# Designing a minibinder against a DUF493 protein

The target is a DUF493 domain-containing protein from Bacteroidota: MAPSKIPSSDNQEWWDDFKNLLEDQYDFPSLYLFKFIAPKEQMADLKEVFIGNDINVKASSKGKYQSVTSRILVDSSQEIIDIYQRAGSIEGVISL

The starting design is a 63-residue minibinder: MSKKEREAMKVLREALKLLKKVNPDDPEKMEEKAKKLIEIVFNYVGKISAEDLKEILEFVVFN

Here is the predicted structure of the unmutated complex.
């Protein structure tokens, strides 16, 4: 499970460890559940990460934050990592 | 403990109480969500307001 604060893509040791963890836990292809929250202003960028996939979007009680949920059939651990790194490049994204 | 830390801990305690209320019969799911609530508070105390933190933790509780 990824931490709520997504590490920088430059942290090669952490991402190598995460890749090994994913490969130990999953036989690919596999369904993976992505869930992120971000400030409303960042949602256009966050939704672009999931182009081509169905998403579910919810707003927080005061509307300042929104979540994106997507269940994706992923072909590899690297596909999961690529999505986390793209989402993590967006200011204010939190992984759930 | 700083004022910001005290406010964040109050928000965390309230979110944990709400979690027990909405997921009383699923201890594994409750434990998973509780760990996520704690992790979010730890990573974001002092970086976002207590009001925003409360709003974010509600997503964890209800989703």

The binder meets the target with its second and third helices. Helix 2 lies against the target's N-terminal stretch, around P3, S4 and K5, and reaches I94 and L96 near the C-terminus. Helix 3 faces a lysine-rich target loop, S60 to K64, and the neighboring strands, which carry K35, I37, K58, Y65 and S67.

All structures and outcomes here come from computation, and none from experiment. Each design is built on the best one so far, called the reference, and compared with it. Mutations always refer to the binder.

1. The first change is Y44N with D52R, and the predicted hold on the target is much looser. Y44 packs against the target's K5 and I94, whereas the smaller asparagine only grazes S4 and I94. D52 forms a salt bridge with target K64 and a hydrogen bond with Y65. Arginine still leans on Y65, but puts a positive charge beside the lysine. That repulsion is a plausible cause, though either mutation could contribute.

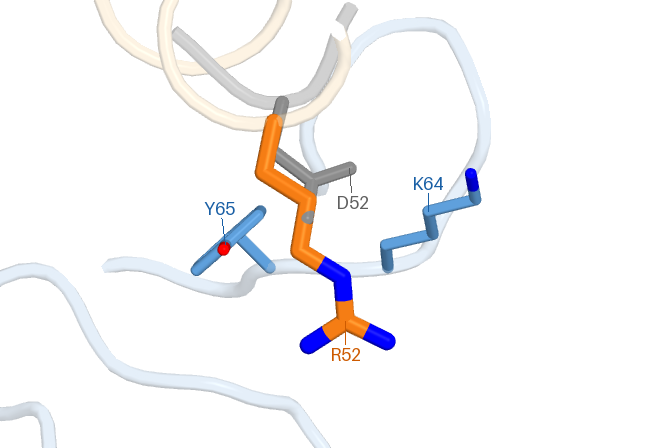
D52R beside target K64 and Y65, with the old side chain in gray, the new one in orange and target residues in blue. Only one of the repeated predictions is pictured each time, with dashes for its possible hydrogen bonds; the text goes by what most predictions agree on, which may be fewer bonds.

2. I56T is strongly unfavorable for predicted binding. In the reference, this helix 3 isoleucine packs against the target's Y65 and I94. With threonine, the binder cannot be placed reliably, so there are no new contacts to read. Threonine is branched like isoleucine but smaller and polar, which suggests that this spot needs nonpolar bulk.

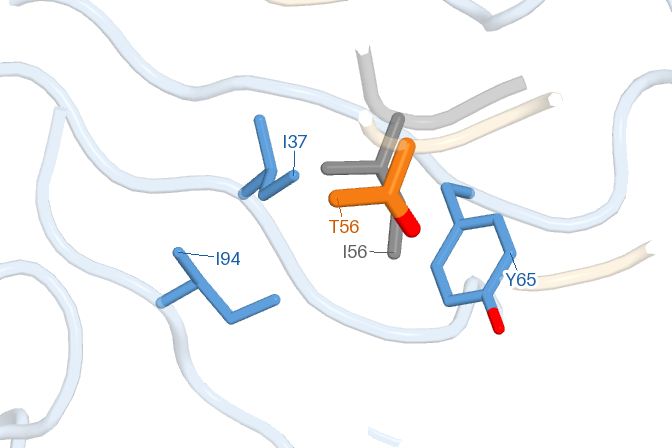
I56T with target I37, Y65 and I94.

3. For Y44E with E55N, computed binding shows a large decrease. Glutamate at 44 keeps the packing against target I94 but loses K5. E55 hydrogen bonds to the target's S60 and to the backbone of K62, G63 and K64, while the shorter, neutral asparagine merely brushes that loop. Backbone NH groups are good partners for a carboxylate, so losing it may be costly, but this pair cannot separate the two effects.

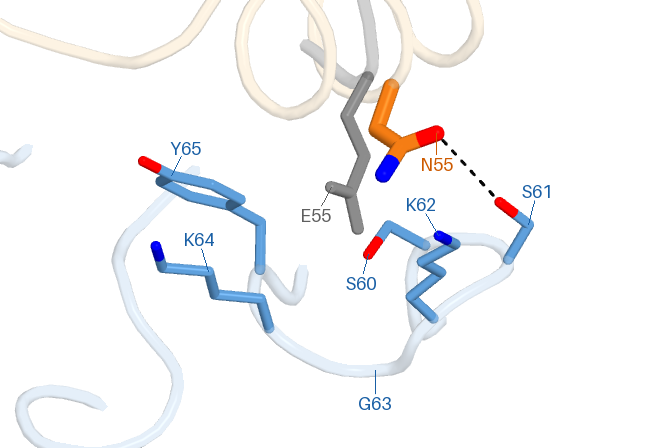
E55N along the target segment from S60 to Y65.

4. Here E55S, on its own, lowers predicted binding. Serine makes only glancing contact with the target's S60 and K62, and the glutamate's hydrogen bonds and packing against Y65 are gone. This isolates position 55, and the likely lesson is that its side chain needs the reach and charge to engage the loop.

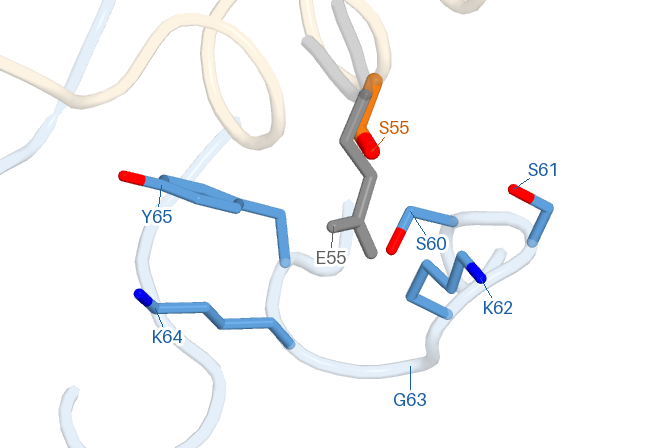
E55S and target residues S60 through Y65.

5. Applied to the binder's last residue, N63Q is predicted to benefit binding. The asparagine hydrogen bonds to target K58 and, through its backbone, to K35. Glutamine, one methylene longer, bonds to S67 instead, and binder E58 gains a hydrogen bond to the backbone of target S61. The extra reach may suit these strands, although the exchange of bonds does not clearly explain the gain. This design becomes the reference.

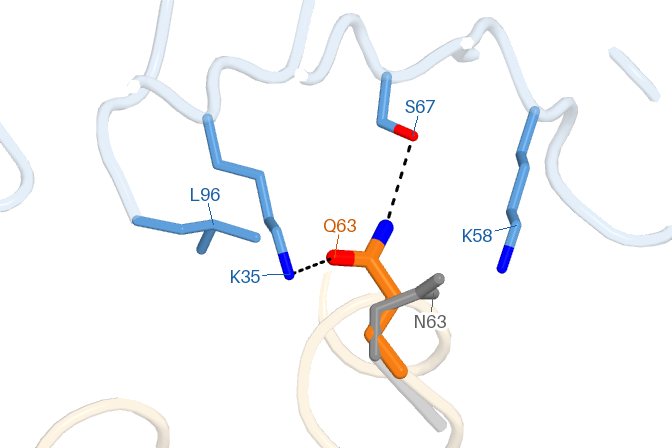
N63Q among target K35, K58, S67 and L96.

6. Let's look at E39Q with V60F, which hurts predicted binding badly. E39, on helix 2, packs against the target's P3 and S4 and bonds to the S4 backbone. Glutamine is left with a hydrogen bond to the serine itself. Phenylalanine at 60 packs against target L96, which valine hardly reaches, but binder I40 loses target I94 and Q63 loses S67. The lost charge or the added bulk could be unsettling the fit.

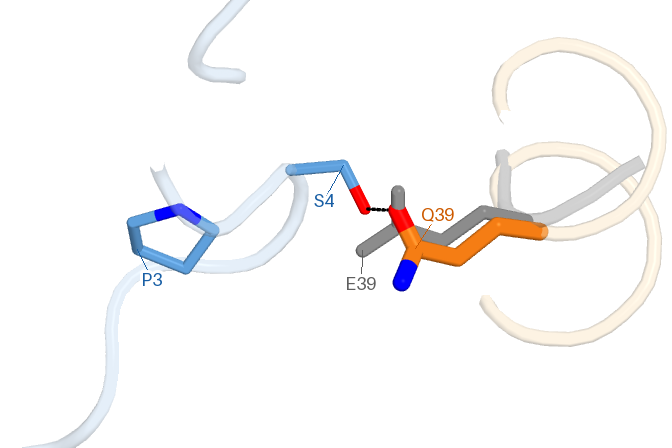
E39Q next to target P3 and S4.

7. With E51D, the modelled hold is neither tighter nor looser. E51 forms a salt bridge with the target's K62, while the shorter aspartate finds no lasting partner. Binder E39 meanwhile adds a hydrogen bond to target S4. The bridge appears dispensable, as charge pairs exposed to water often are. The reference keeps E51.

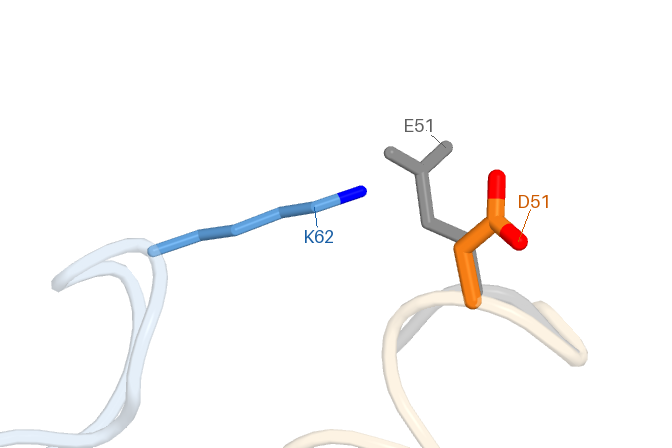
E51D near target K62.

8. N43F with E55D is highly unfavorable in the prediction. On helix 2, phenylalanine trades the asparagine's hydrogen bond to target S4 for packing against K5. Aspartate at 55 keeps the charge and still bonds to S60, but its backbone partners shift from target K64 to S61 and K62. Binder I40 also loses target I94. A shorter acid may hold the loop differently, yet several new hydrogen bonds appear, and the contacts alone do not account for so large a drop.

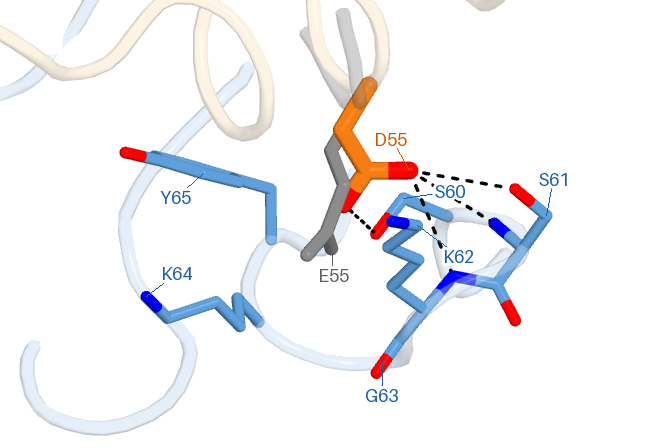
E55D beside the target's S60 to Y65 segment.

9. For I48A, the computed result is a decrease in binding. I48 sits in the loop between helices 2 and 3, only just reaching the target's Y65 and I94, and alanine has no stable contact at all. Such light contact hardly explains the loss. Perhaps a large nonpolar side chain here supports the binder's own packing behind the interface.

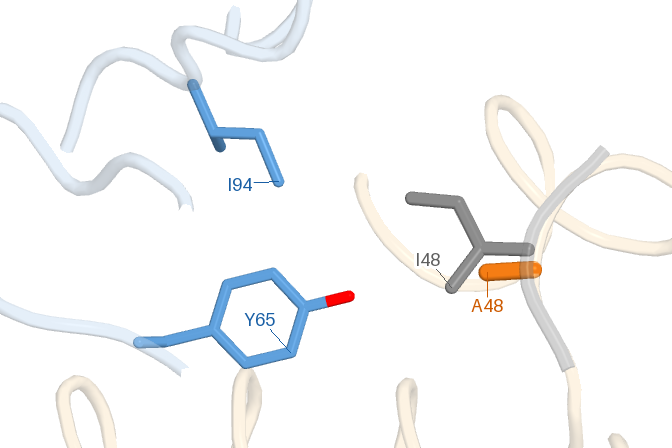
I48A with target Y65 and I94.

10. Here Q63D keeps predicted binding steady. The glutamine's hydrogen bond to target S67 gives way to packing and a salt bridge with K35. The end of the binder seems able to use either polar partner about equally well. Q63 stays in the reference.

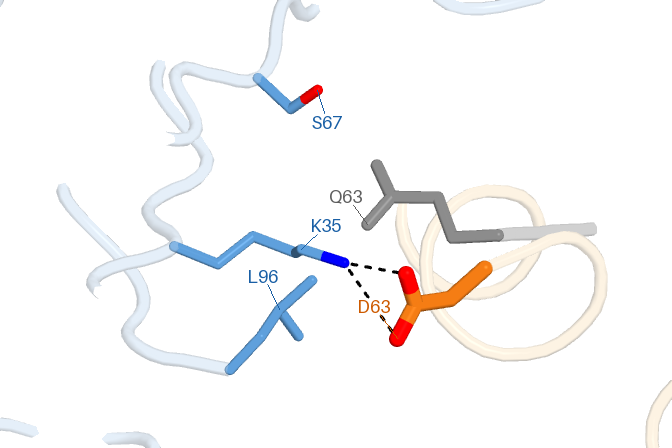
Q63D among target K35, S67 and L96.

11. Applied alone, Y44R is predicted to be neutral for binding. Arginine gives up the tyrosine's contact with target K5, but its long side chain still packs against I94 and also hydrogen bonds to S4. Elsewhere, binder N43 loses its bond to that serine and I40 loses its packing on I94. Gains and losses may cancel, and an aromatic ring is apparently optional here. Y44 is retained.

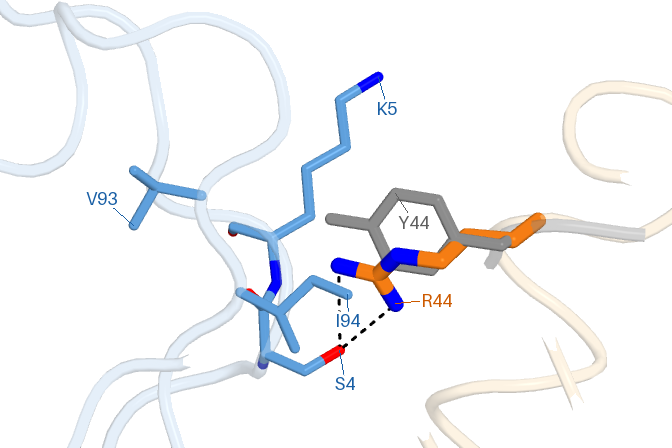
Y44R with target S4, K5, V93 and I94.

12. Now consider E39K with E55R, which sharply weakens predicted binding. The glutamates engage the target's P3 and S4 and its S60 to K64 loop, respectively. With both charges reversed, no trustworthy binding arrangement emerges. Arginine cannot accept hydrogen bonds from the loop as glutamate does, and nearby lysines may repel it, but the share of each mutation is unknown.

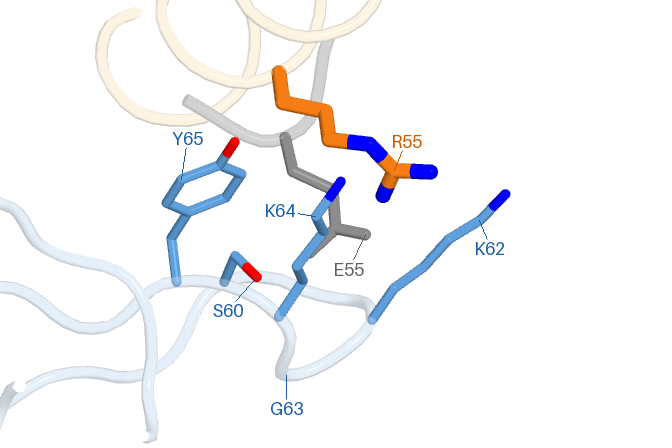
E55R with target S60, K62, G63, K64 and Y65.

13. The change to E58Q leaves the predicted hold about where it was. This helix 3 glutamate bonds to both the side chain and backbone of target S61, which glutamine only skims. Binder E55 gains bonds to the backbone of target K62 and G63, while D52 loses its bond to Y65. The S61 contacts seem either minor or easily compensated, and the mutation is not kept.

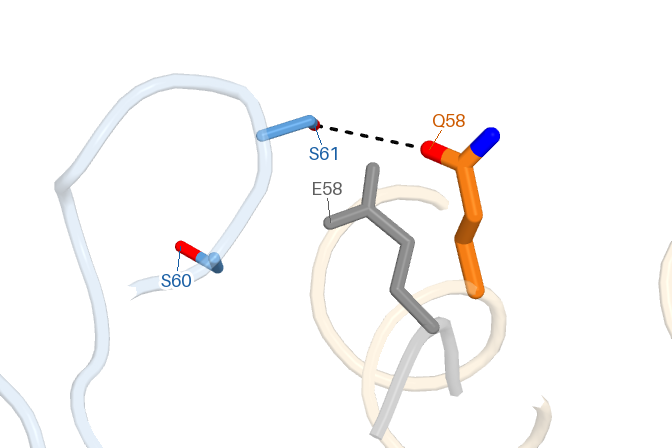
E58Q beside target S60 and S61.

14. G46K has no clear effect on modelled binding. Position 46 lies in the loop after helix 2, and neither glycine nor lysine makes a persistent contact with the target. The added charge is probably too far from the interface to matter. The reference is unchanged.

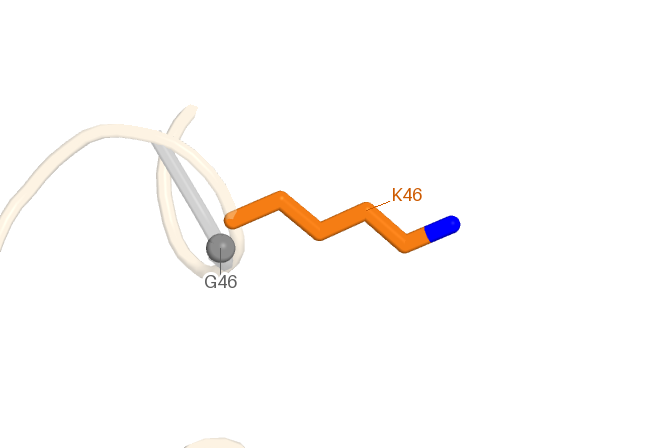
G46K, with no target residue close enough to be drawn.

15. For E32V with D52F, predicted binding falls steeply. E32, on helix 2, rests against the target's M1, and D52 pairs with K64 and Y65. The mutated binder has no dependable placement on the target. Phenylalanine can supply neither the aspartate's salt bridge nor its hydrogen bond, and it may crowd the site. This echoes design 1, although D52 again changes alongside another residue.

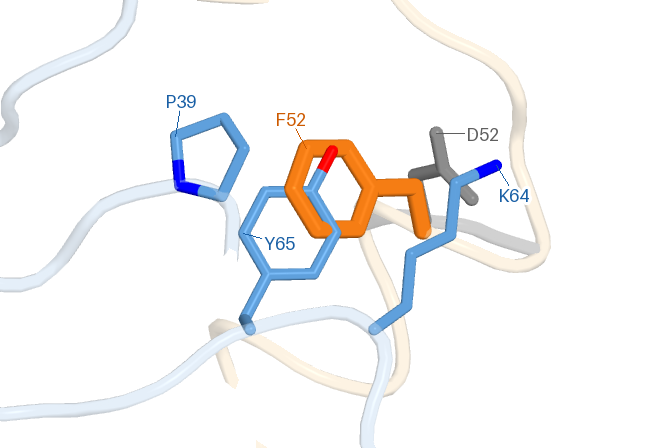
D52F laid onto the earlier design's pose, with target P39, K64 and Y65.

16. Here E39R with E51N lowers computed binding. Arginine only brushes the target's M1 and S4, losing the glutamate's packing and backbone hydrogen bond, and asparagine drops the salt bridge to K62. Along helix 2, K36, I40 and N43 lose contacts with target L96, I94 and S4, respectively. Since that salt bridge is expendable in design 7, position 39 is the likelier cause.

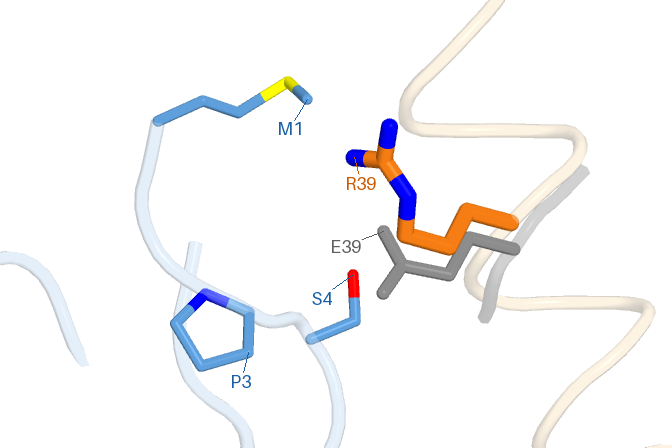
E39R near target M1, P3 and S4.

17. Applied together, I48L and F59L are predicted to be beneficial. Leucine at 48 remains a large nonpolar residue, just touching target Y65. On helix 3, leucine at 59 keeps the phenylalanine's packing against target I37, K58, S60, Y65 and Q66, but gives up A59 and S67. Binder V60 now packs against target L96 and the backbone of F62 bonds to K58, while Q63 loses S67. A smaller side chain may let the helix settle closer, though neither mutation can be credited alone. Both enter the new reference.

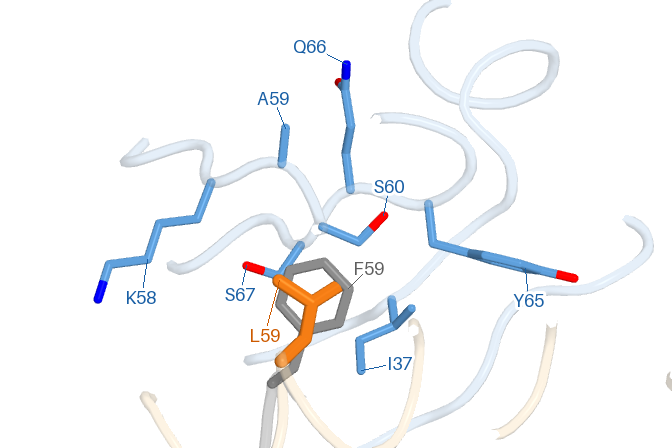
F59L among target I37, K58, A59, S60, Y65, Q66 and S67.

18. Let's turn to I40Y with L59R, which does severe harm to predicted binding. I40 packs against the target's I94, and L59 fills the patch around I37 and Y65. After the mutations, the binder's position on the target is uncertain. Tyrosine may be too bulky, and arginine would bring a positive charge into a largely nonpolar contact beside target K58. Either could disrupt the interface.

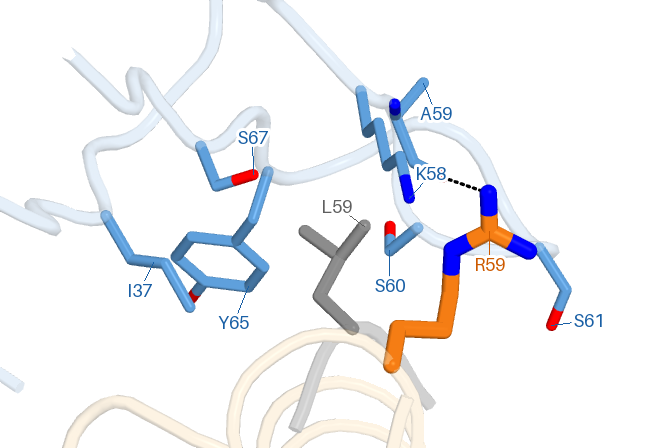
L59R with target I37, K58, A59, S60, S61, Y65 and S67.

The best design overall is design 17, carrying I48L, F59L and N63Q. Its interface is modelled with confidence, and it is predicted to bind far better than the start.

Its sequence is: MSKKEREAMKVLREALKLLKKVNPDDPEKMEEKAKKLIEIVFNYVGKLSAEDLKEILELVVFQ

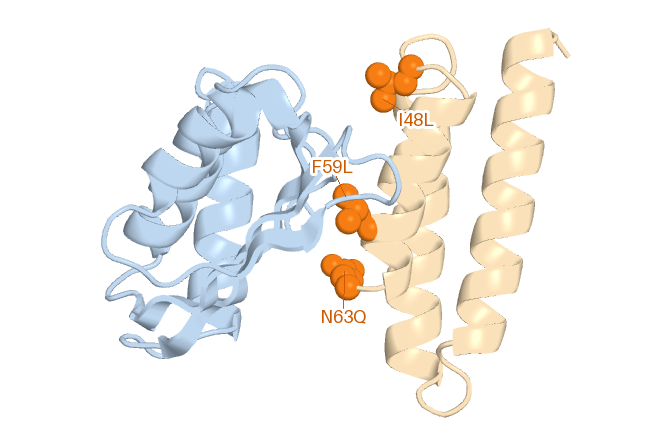
The final complex, with the target in pale blue, the binder in pale orange and the side chains that differ from the start as orange spheres.

So what does this target want? The predictions favor a nonpolar center, with binder I40, I56 and L59 covering the target's I37, Y65 and I94, and V60 against L96. The clearest evidence is at 56, where threonine alone is very costly. Leucines at 48 and 59 work well as a pair, and position 48 appears to need bulk despite its light contact.

Around that center, the predictions favor acids. Binder E55 reaches into the target's S60 to K64 loop, and every design replacing it fares worse. D52 pairs with target K64, and E39 holds P3 and S4. Both look worth keeping, although they are only ever changed alongside another residue. Binder position 63 does well with glutamine, which bonds to target K35 in the final model, or with aspartate. Position 44 accepts tyrosine or arginine, both long enough to pack against I94, and positions 46, 51 and 58 tolerate the single changes tried.

The predictions argue against shrinking 48 or 55 and against polar residues at 56. With less certainty, they also warn against extra bulk at 40 or 60 and positive charge at 39, 52, 55 or 59.